# An antibody Fv against a bacterial aryl-sulfate sulfotransferase

The target is a protein from Alphaproteobacteria annotated as an aryl-sulfate sulfotransferase, possibly just one domain of it. The binding site is largely helical, with adjoining loops.

Target: MIRKHSISLHGHRTSFSLEDAFWQEIRTIADHRQMPIASLIAEIDSNRRPDCNLSSALRLYVLDWLKGTLAS

Starting Fv: VH: QVQLQQPGAELVKPGTSMKLSCKASGYTFKYAQFHWVKQRPGQGLEWIGMINAATGTTKYNENFKSKATLTVDKSSSTAYMQFSSLTSEDSAVYYCVRYGGIKVGGGTDPYYWGQGTTLTVSS VL: DIVLTQSPASLAVSLGQRATISCRASESVTKGSVTFMHWYQQKPGQPPKLLIFRASRLESGIPVRFSGSGSRTDFTLTINPVEADDVATYYCHQDNKKPWTFGSGTKLEIK

A model of the two together, with the target as the first chain:
Amino acid sequence: MIRKHSISLHGHRTSFSLEDAFWQEIRTIADHRQMPIASLIAEIDSNRRPDCNLSSALRLYVLDWLKGTLAS
Amino acid sequence: QVQLQQPGAELVKPGTSMKLSCKASGYTFKYAQFHWVKQRPGQGLEWIGMINAATGTTKYNENFKSKATLTVDKSSSTAYMQFSSLTSEDSAVYYCVRYGGIKVGGGTDPYYWGQGTTLTVSS
Amino acid sequence: DIVLTQSPASLAVSLGQRATISCRASESVTKGSVTFMHWYQQKPGQPPKLLIFRASRLESGIPVRFSGSGSRTDFTLTINPVEADDVATYYCHQDNKKPWTFGSGTKLEIK
């Protein structure tokens, strides 16, 4: 199930859509890294390629995390 | 590439305070975490705590909460561990370990261990 | 705290033979779909060196004669065949929960 999420990034409201499975992994990663979920999403957003929207960047981050690789 | 530079050895007297440094280079992002691990001679590894470089947020092993204070200086990309009142029980090798941040070129889990500082507390 | 019980404390193995080291966690080290159990090798005067991460994944540059297996609470590091360069102390490590905890170590020797 895809759900819309809203968070504040750099002082602005930003929204994205993720399947529940990806959202749960993002939450798990943030907990493991001992950081607020908004901070994790900000890190991913600031390092994503210009042609990659935030939702896609989040999915790719989860894929890299599960594969044990974090490609730039 | 990522490197963590720690002083090799420190010799101090009991009862003094001391600050150990861990300078990160080559891959310094504000979202990294710095962990500290103690190893006494001939003994195992003991986690002291961590600090989030971006927020300054810390978490400590309860056994070290009154002994160690973790800080970060973002301008110099250096993590610090300060001891309160050293005793001979504090003699050990202290490792800093960087976790997190974006790793260039992919790879595995991003644990980067410093070479360790051998702290000797002796009268 | 998650207690890691590592065995044996020391192990003597002939060159070319198999060495097996076990690590048992007092509670599951799995969060989400990831198992947060790792294996390190440590030689005197050096920091721990990552061999196996997430229970079974081989770190880049580590020989394939090192392998890890197990799930939930019971884990094994296998070295097969043992070579002279493997003389070291081996530690298991969990980072599923804080505090991080480590096994007490297994000293591997060649007999």

Residues are numbered sequentially along each chain. All complexes were modeled, so every structure and binding outcome here is a prediction rather than a measurement. Each variant was compared with the parent, the best design up to that point.

At the start, the heavy chain met target Arg33, Gln34, Glu43 and Asn47. The light chain lay against target His32, Gln34, Trp65, Lys67 and Gly68.

## Around target His32, Arg33 and Glu43

Heavy-chain Tyr31Val ranked lower than the parent. The CDR-H1 tyrosine had packed on target Glu43, whereas the variant could not be placed confidently on the target. Valine is short and branched, and probably could not cover the surface that the ring reached.

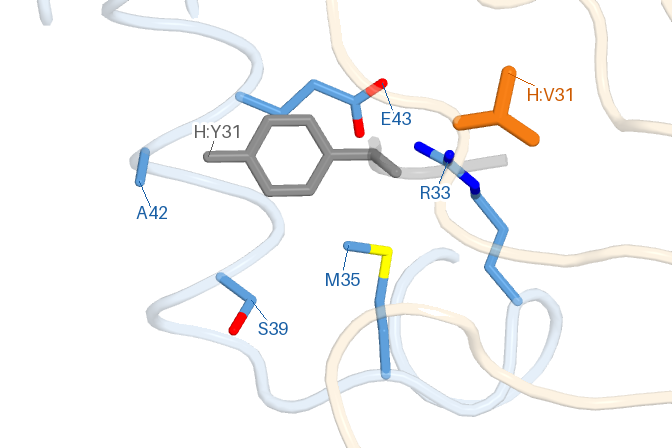
Heavy-chain Tyr31Val near target Ala42 and Glu43, with the old side chain gray, the new one orange and target residues blue. The close-ups each come from a single predicted structure, whose polar contacts are dashed; the text counts only contacts that most of the models share.

The heavy-chain pair Gln33Ile/Tyr111Met also ranked lower. Gln33, in CDR-H1, had packed on target Arg33 and hydrogen-bonded to its backbone, while Tyr111, in CDR-H3, had no steady contact. No reliable pose emerged. Isoleucine cannot make that side-chain bond, but losing Tyr111 might also have disturbed the loop.

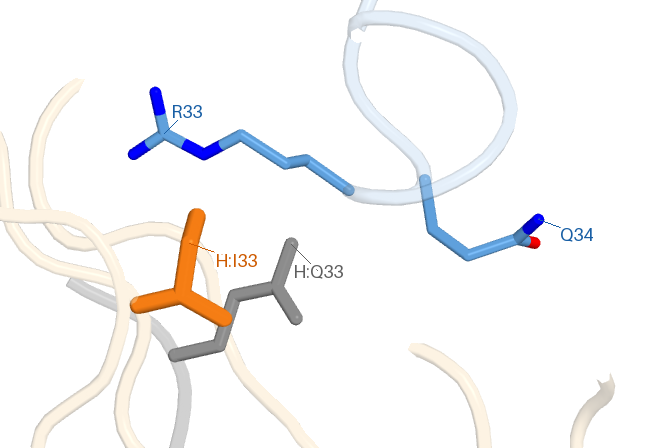
Heavy-chain Gln33Ile beside target Arg33 and Gln34.

Combining heavy-chain Gly101Lys with light-chain Phe36Val lowered the ranking. Gly101, in CDR-H3, had grazed target Arg33 and Glu43, and Phe36, in CDR-L1, had packed on target His32 and Trp65. The variant's placement was uncertain. Lysine may have crowded the interface, or valine may have left a gap against the two target rings.

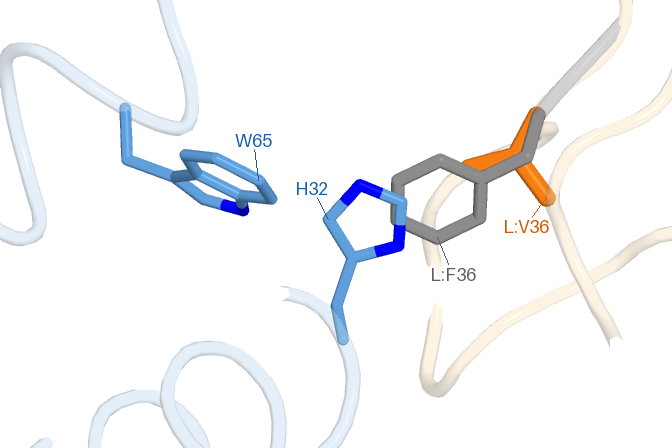
Light-chain Phe36Val with target His32 and Trp65, the variant laid onto the parent's pose.

Heavy-chain Gln33Glu ranked about level with the parent and was not kept. A salt bridge with target Arg33 replaced the backbone hydrogen bond and packing. This looks like an even trade, since glutamate complements arginine's charge but lacks glutamine's hydrogen-bond donor.

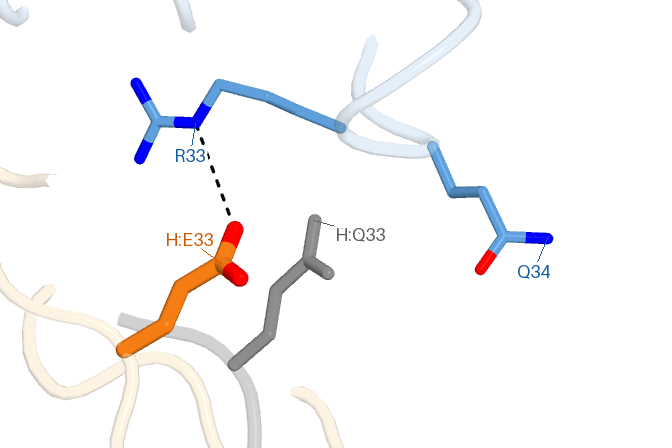
Heavy-chain Gln33Glu next to target Arg33 and Gln34.

## Near target Lys67 and Gly68

Light-chain Phe53Gln/Arg57Asp ranked below the parent. Framework Phe53 had only brushed target Gly68, but Arg57, in CDR-L2, had hydrogen-bonded to the backbone of target Lys67. The modeling found no convincing pose afterward. Aspartate cannot donate a bond to a backbone carbonyl as arginine can, a plausible cause, though the two substitutions were not separated.

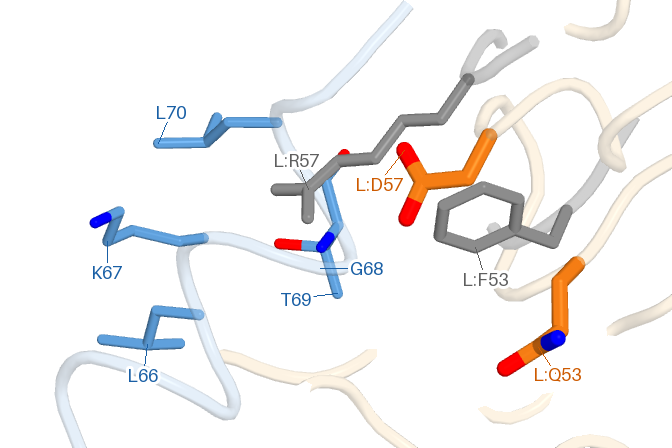
Light-chain Phe53Gln/Arg57Asp alongside target Lys67, Gly68 and Leu70.

Heavy-chain Asp109Tyr with light-chain Asp95Phe ranked lower too. Asp109, in CDR-H3, had no lasting target contact, and Asp95, in CDR-L3, had bonded to target His32 through its own backbone. The variant had no dependable pose. Phenylalanine retains those backbone atoms, so added bulk or altered loop shape at either position may have been responsible.

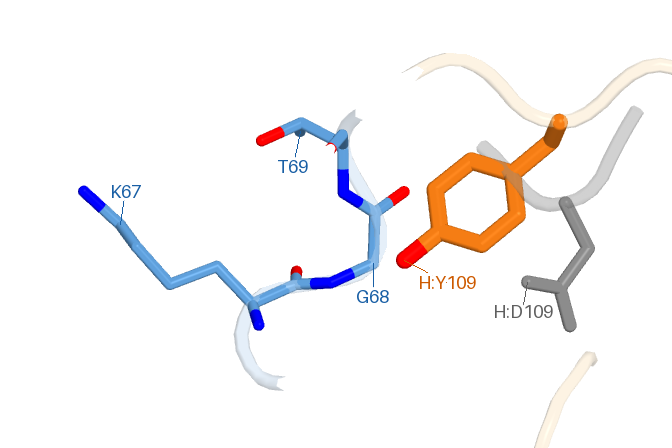
Heavy-chain Asp109Tyr near target Lys67, Gly68 and Thr69, the variant superposed on the parent's pose.

## Target residues 34 to 46

Heavy-chain Tyr31Phe ranked higher and became the parent. Where tyrosine had packed only on target Glu43, phenylalanine packed on Ala42, Glu43 and Ser46, although light-chain Val34 lost its contact with target Trp65. Together with the valine result, this suggests that a broad ring suits this helix face and that the hydroxyl was dispensable.

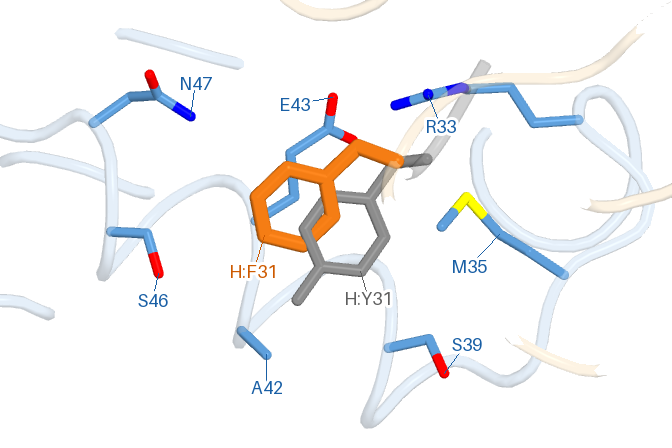
Heavy-chain Tyr31Phe against target Ala42, Glu43 and Ser46.

With heavy-chain Asn52Tyr, the ranking hardly moved, and asparagine stayed. This CDR-H2 residue had only skimmed target Gln34 and Met35, while tyrosine packed on Met35 and Ser39. The ring evidently fitted, but its extra contact brought no predicted benefit.

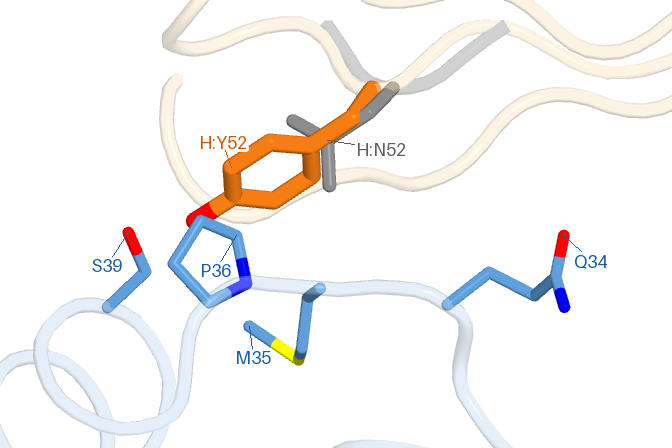
Heavy-chain Asn52Tyr near target Gln34, Met35 and Ser39.

## The backbone around target Trp65

Light-chain Arg54Gly ranked far lower. The CDR-L2 arginine had hydrogen-bonded to the backbone of target Trp65 and packed on Gly68, and without it the Fv had no trustworthy placement. Carbonyls near a helix end often lack partners, and arginine is well suited to reach them. Glycine offers no side chain and may also have loosened the loop.

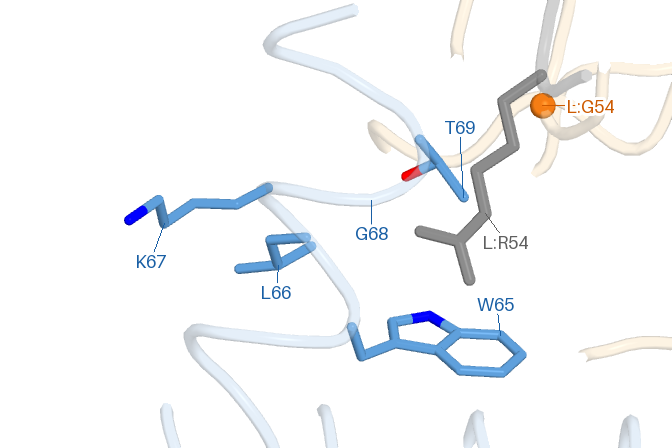
Light-chain Arg54Gly beside target Trp65 and Gly68.

## CDR-H2 and its target neighbors

Heavy-chain Thr55Glu raised the ranking and was carried forward. Threonine had made no steady contact, but glutamate packed on target Pro36 and hydrogen-bonded to Ser39. Its greater length probably let the methylenes rest on the proline while the carboxylate reached the serine.

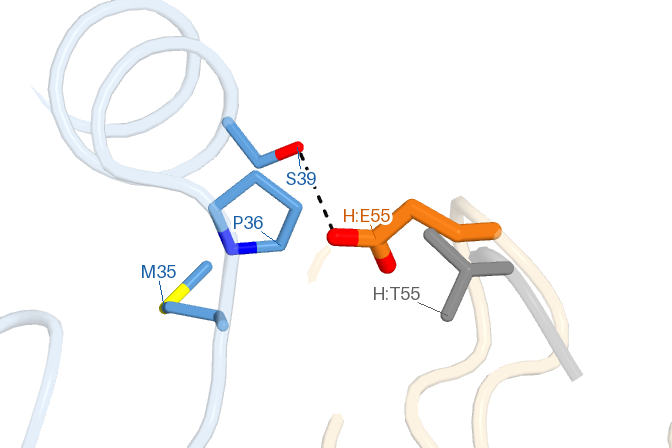
Heavy-chain Thr55Glu with target Pro36 and Ser39.

A lower ranking followed heavy-chain Asn52Thr/Gly105Ala. In this parent, Asn52 hydrogen-bonded to the backbone of target Gln34, which threonine only grazed. Gly105, in CDR-H3, had lightly touched target Asp64, and alanine lost that contact. Heavy-chain Lys103 gained packing on target Ser72. The lost bond may have mattered, although tyrosine had been tolerated at position 52 earlier; alanine may equally have restricted the loop.

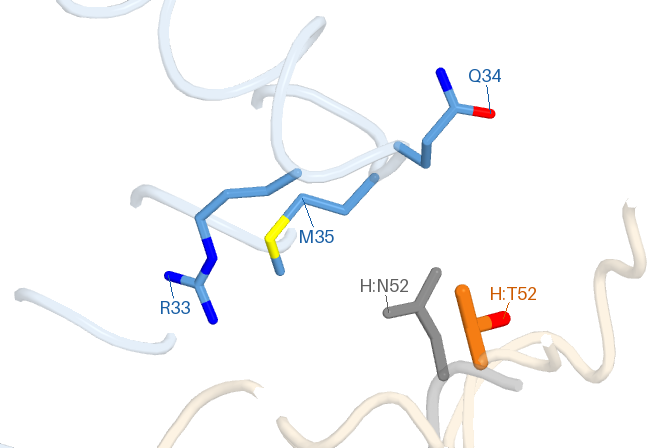
Heavy-chain Asn52Thr by target Arg33, Gln34 and Met35.

## The target surface from Ala42 to Tyr61

Heavy-chain Thr28Asn/Val104Ile ranked above the parent and replaced it. Position 28, in CDR-H1, had no steady contact before or after. In CDR-H3, Val104 had barely reached target Asn47 and Arg49, whereas isoleucine packed on Arg48, Ala57, Leu60 and Tyr61. New hydrogen bonds joined the backbones of heavy-chain Thr108 and target Thr69, and light-chain Lys31 to target His32. Better filling of a largely hydrophobic patch is the likeliest explanation, though isoleucine was never tested alone.

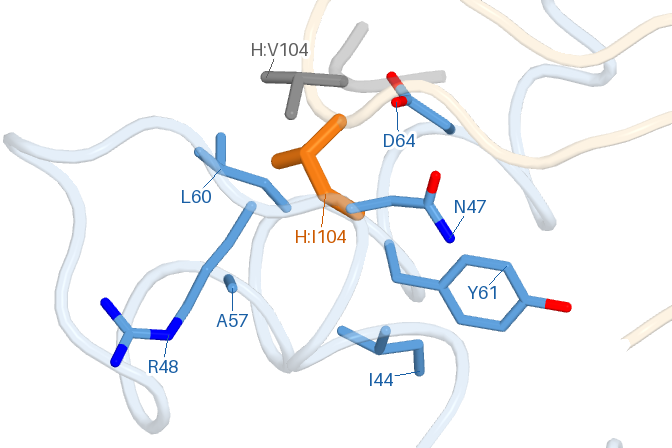
Heavy-chain Val104Ile among target Arg48, Ala57, Leu60 and Tyr61.

The reversion heavy-chain Phe31Tyr ranked much the same as the parent, so phenylalanine remained. Tyrosine kept the packing on target Ala42, Glu43 and Ser46 and added packing and a hydrogen bond with His10. The pose shifted: heavy-chain Asn52 gained contact with target Met35, and light-chain Asp95 a backbone bond to target His32. Meanwhile, heavy-chain Ile102 and Thr108 lost target Tyr61 and Thr69, respectively, and light-chain Phe53 lost target Leu70. These changes seemingly canceled, so phenylalanine's earlier advantage appears to have depended on context.

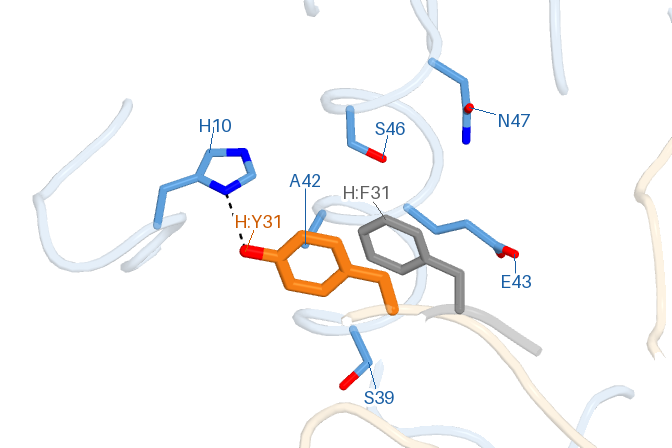
Heavy-chain Phe31Tyr near target His10, Ala42, Glu43 and Ser46.

## Around target His32, Gln34 and Ser39

Light-chain Phe36Val/Asp95Leu ranked far below the parent. Phe36 had packed on target His32 and Trp65, while Asp95 scarcely touched His32 in this parent. The variant could not be positioned with confidence. Both Phe36Val variants ranked lower, suggesting that the ring matters, but so did both that replaced Asp95, and neither position was changed alone.

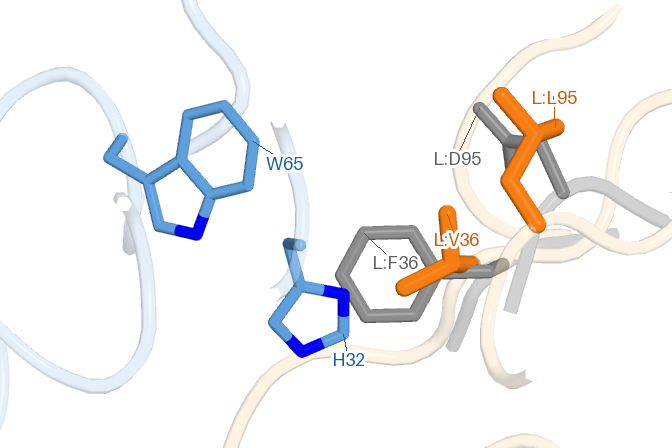
Light-chain Phe36Val/Asp95Leu with target His32 and Trp65.

Heavy-chain Ala54Tyr with light-chain Lys98Ile ranked higher, and both were retained. Ala54, in CDR-H2, had no steady contact, whereas tyrosine packed on target Ser39 and Ala42. In CDR-L3, isoleucine preserved Lys98's packing on target Gln34 but gave up its hydrogen bond to the His32 backbone. The new ring may have outweighed that loss, or isoleucine may itself have helped.

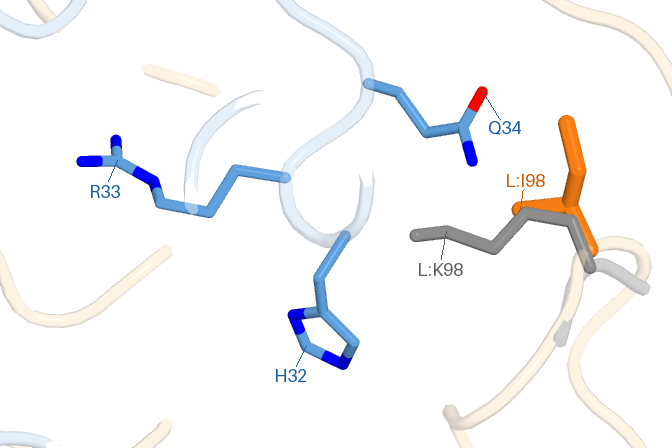
Light-chain Lys98Ile beside target His32, Arg33 and Gln34.

## What the predictions favor

That variant was the best overall and ranked far higher than the start, with a moderately confident predicted interface. It carried heavy-chain Thr28Asn/Tyr31Phe/Ala54Tyr/Thr55Glu/Val104Ile and light-chain Lys98Ile.

Final Fv: VH: QVQLQQPGAELVKPGTSMKLSCKASGYNFKFAQFHWVKQRPGQGLEWIGMINAYEGTTKYNENFKSKATLTVDKSSSTAYMQFSSLTSEDSAVYYCVRYGGIKIGGGTDPYYWGQGTTLTVSS VL: DIVLTQSPASLAVSLGQRATISCRASESVTKGSVTFMHWYQQKPGQPPKLLIFRASRLESGIPVRFSGSGSRTDFTLTINPVEADDVATYYCHQDNKIPWTFGSGTKLEIK

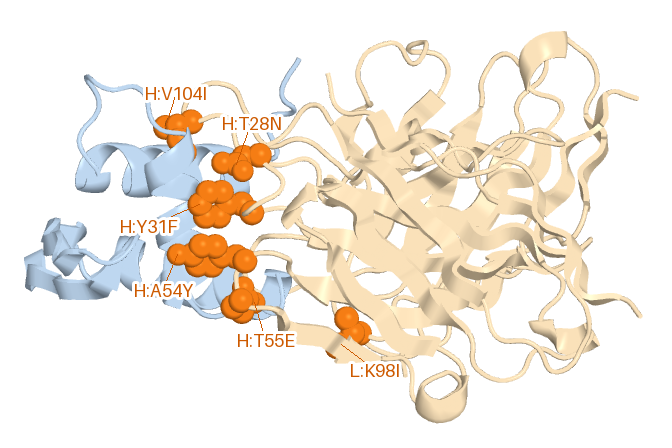
The final complex, with the target pale blue, the binder pale orange and side chains that differ from the start as orange spheres.

On the heavy chain, the predictions favor an aromatic ring at 31 against target Ala42, Glu43 and Ser46, glutamine or glutamate at 33 beside Arg33, and glutamate at 55 reaching Pro36 and Ser39. With less certainty, because they arrived in pairs, they favor heavy-chain isoleucine at 104 against target Ala57, Leu60 and Tyr61, and tyrosine at 54 over Ser39 and Ala42.

On the light chain, they most clearly favor keeping Arg54 at the target Trp65 backbone. Paired substitutions also support keeping light-chain Arg57 by target Lys67, Phe36 against target His32 and Trp65, and Asp95 near His32.

The models argue against shrinking the contacting rings or removing the light-chain arginines that bond to the target's backbone, and suggest caution in replacing the CDR-H3 glycines. An added salt bridge or ring contact did not by itself guarantee stronger predicted binding.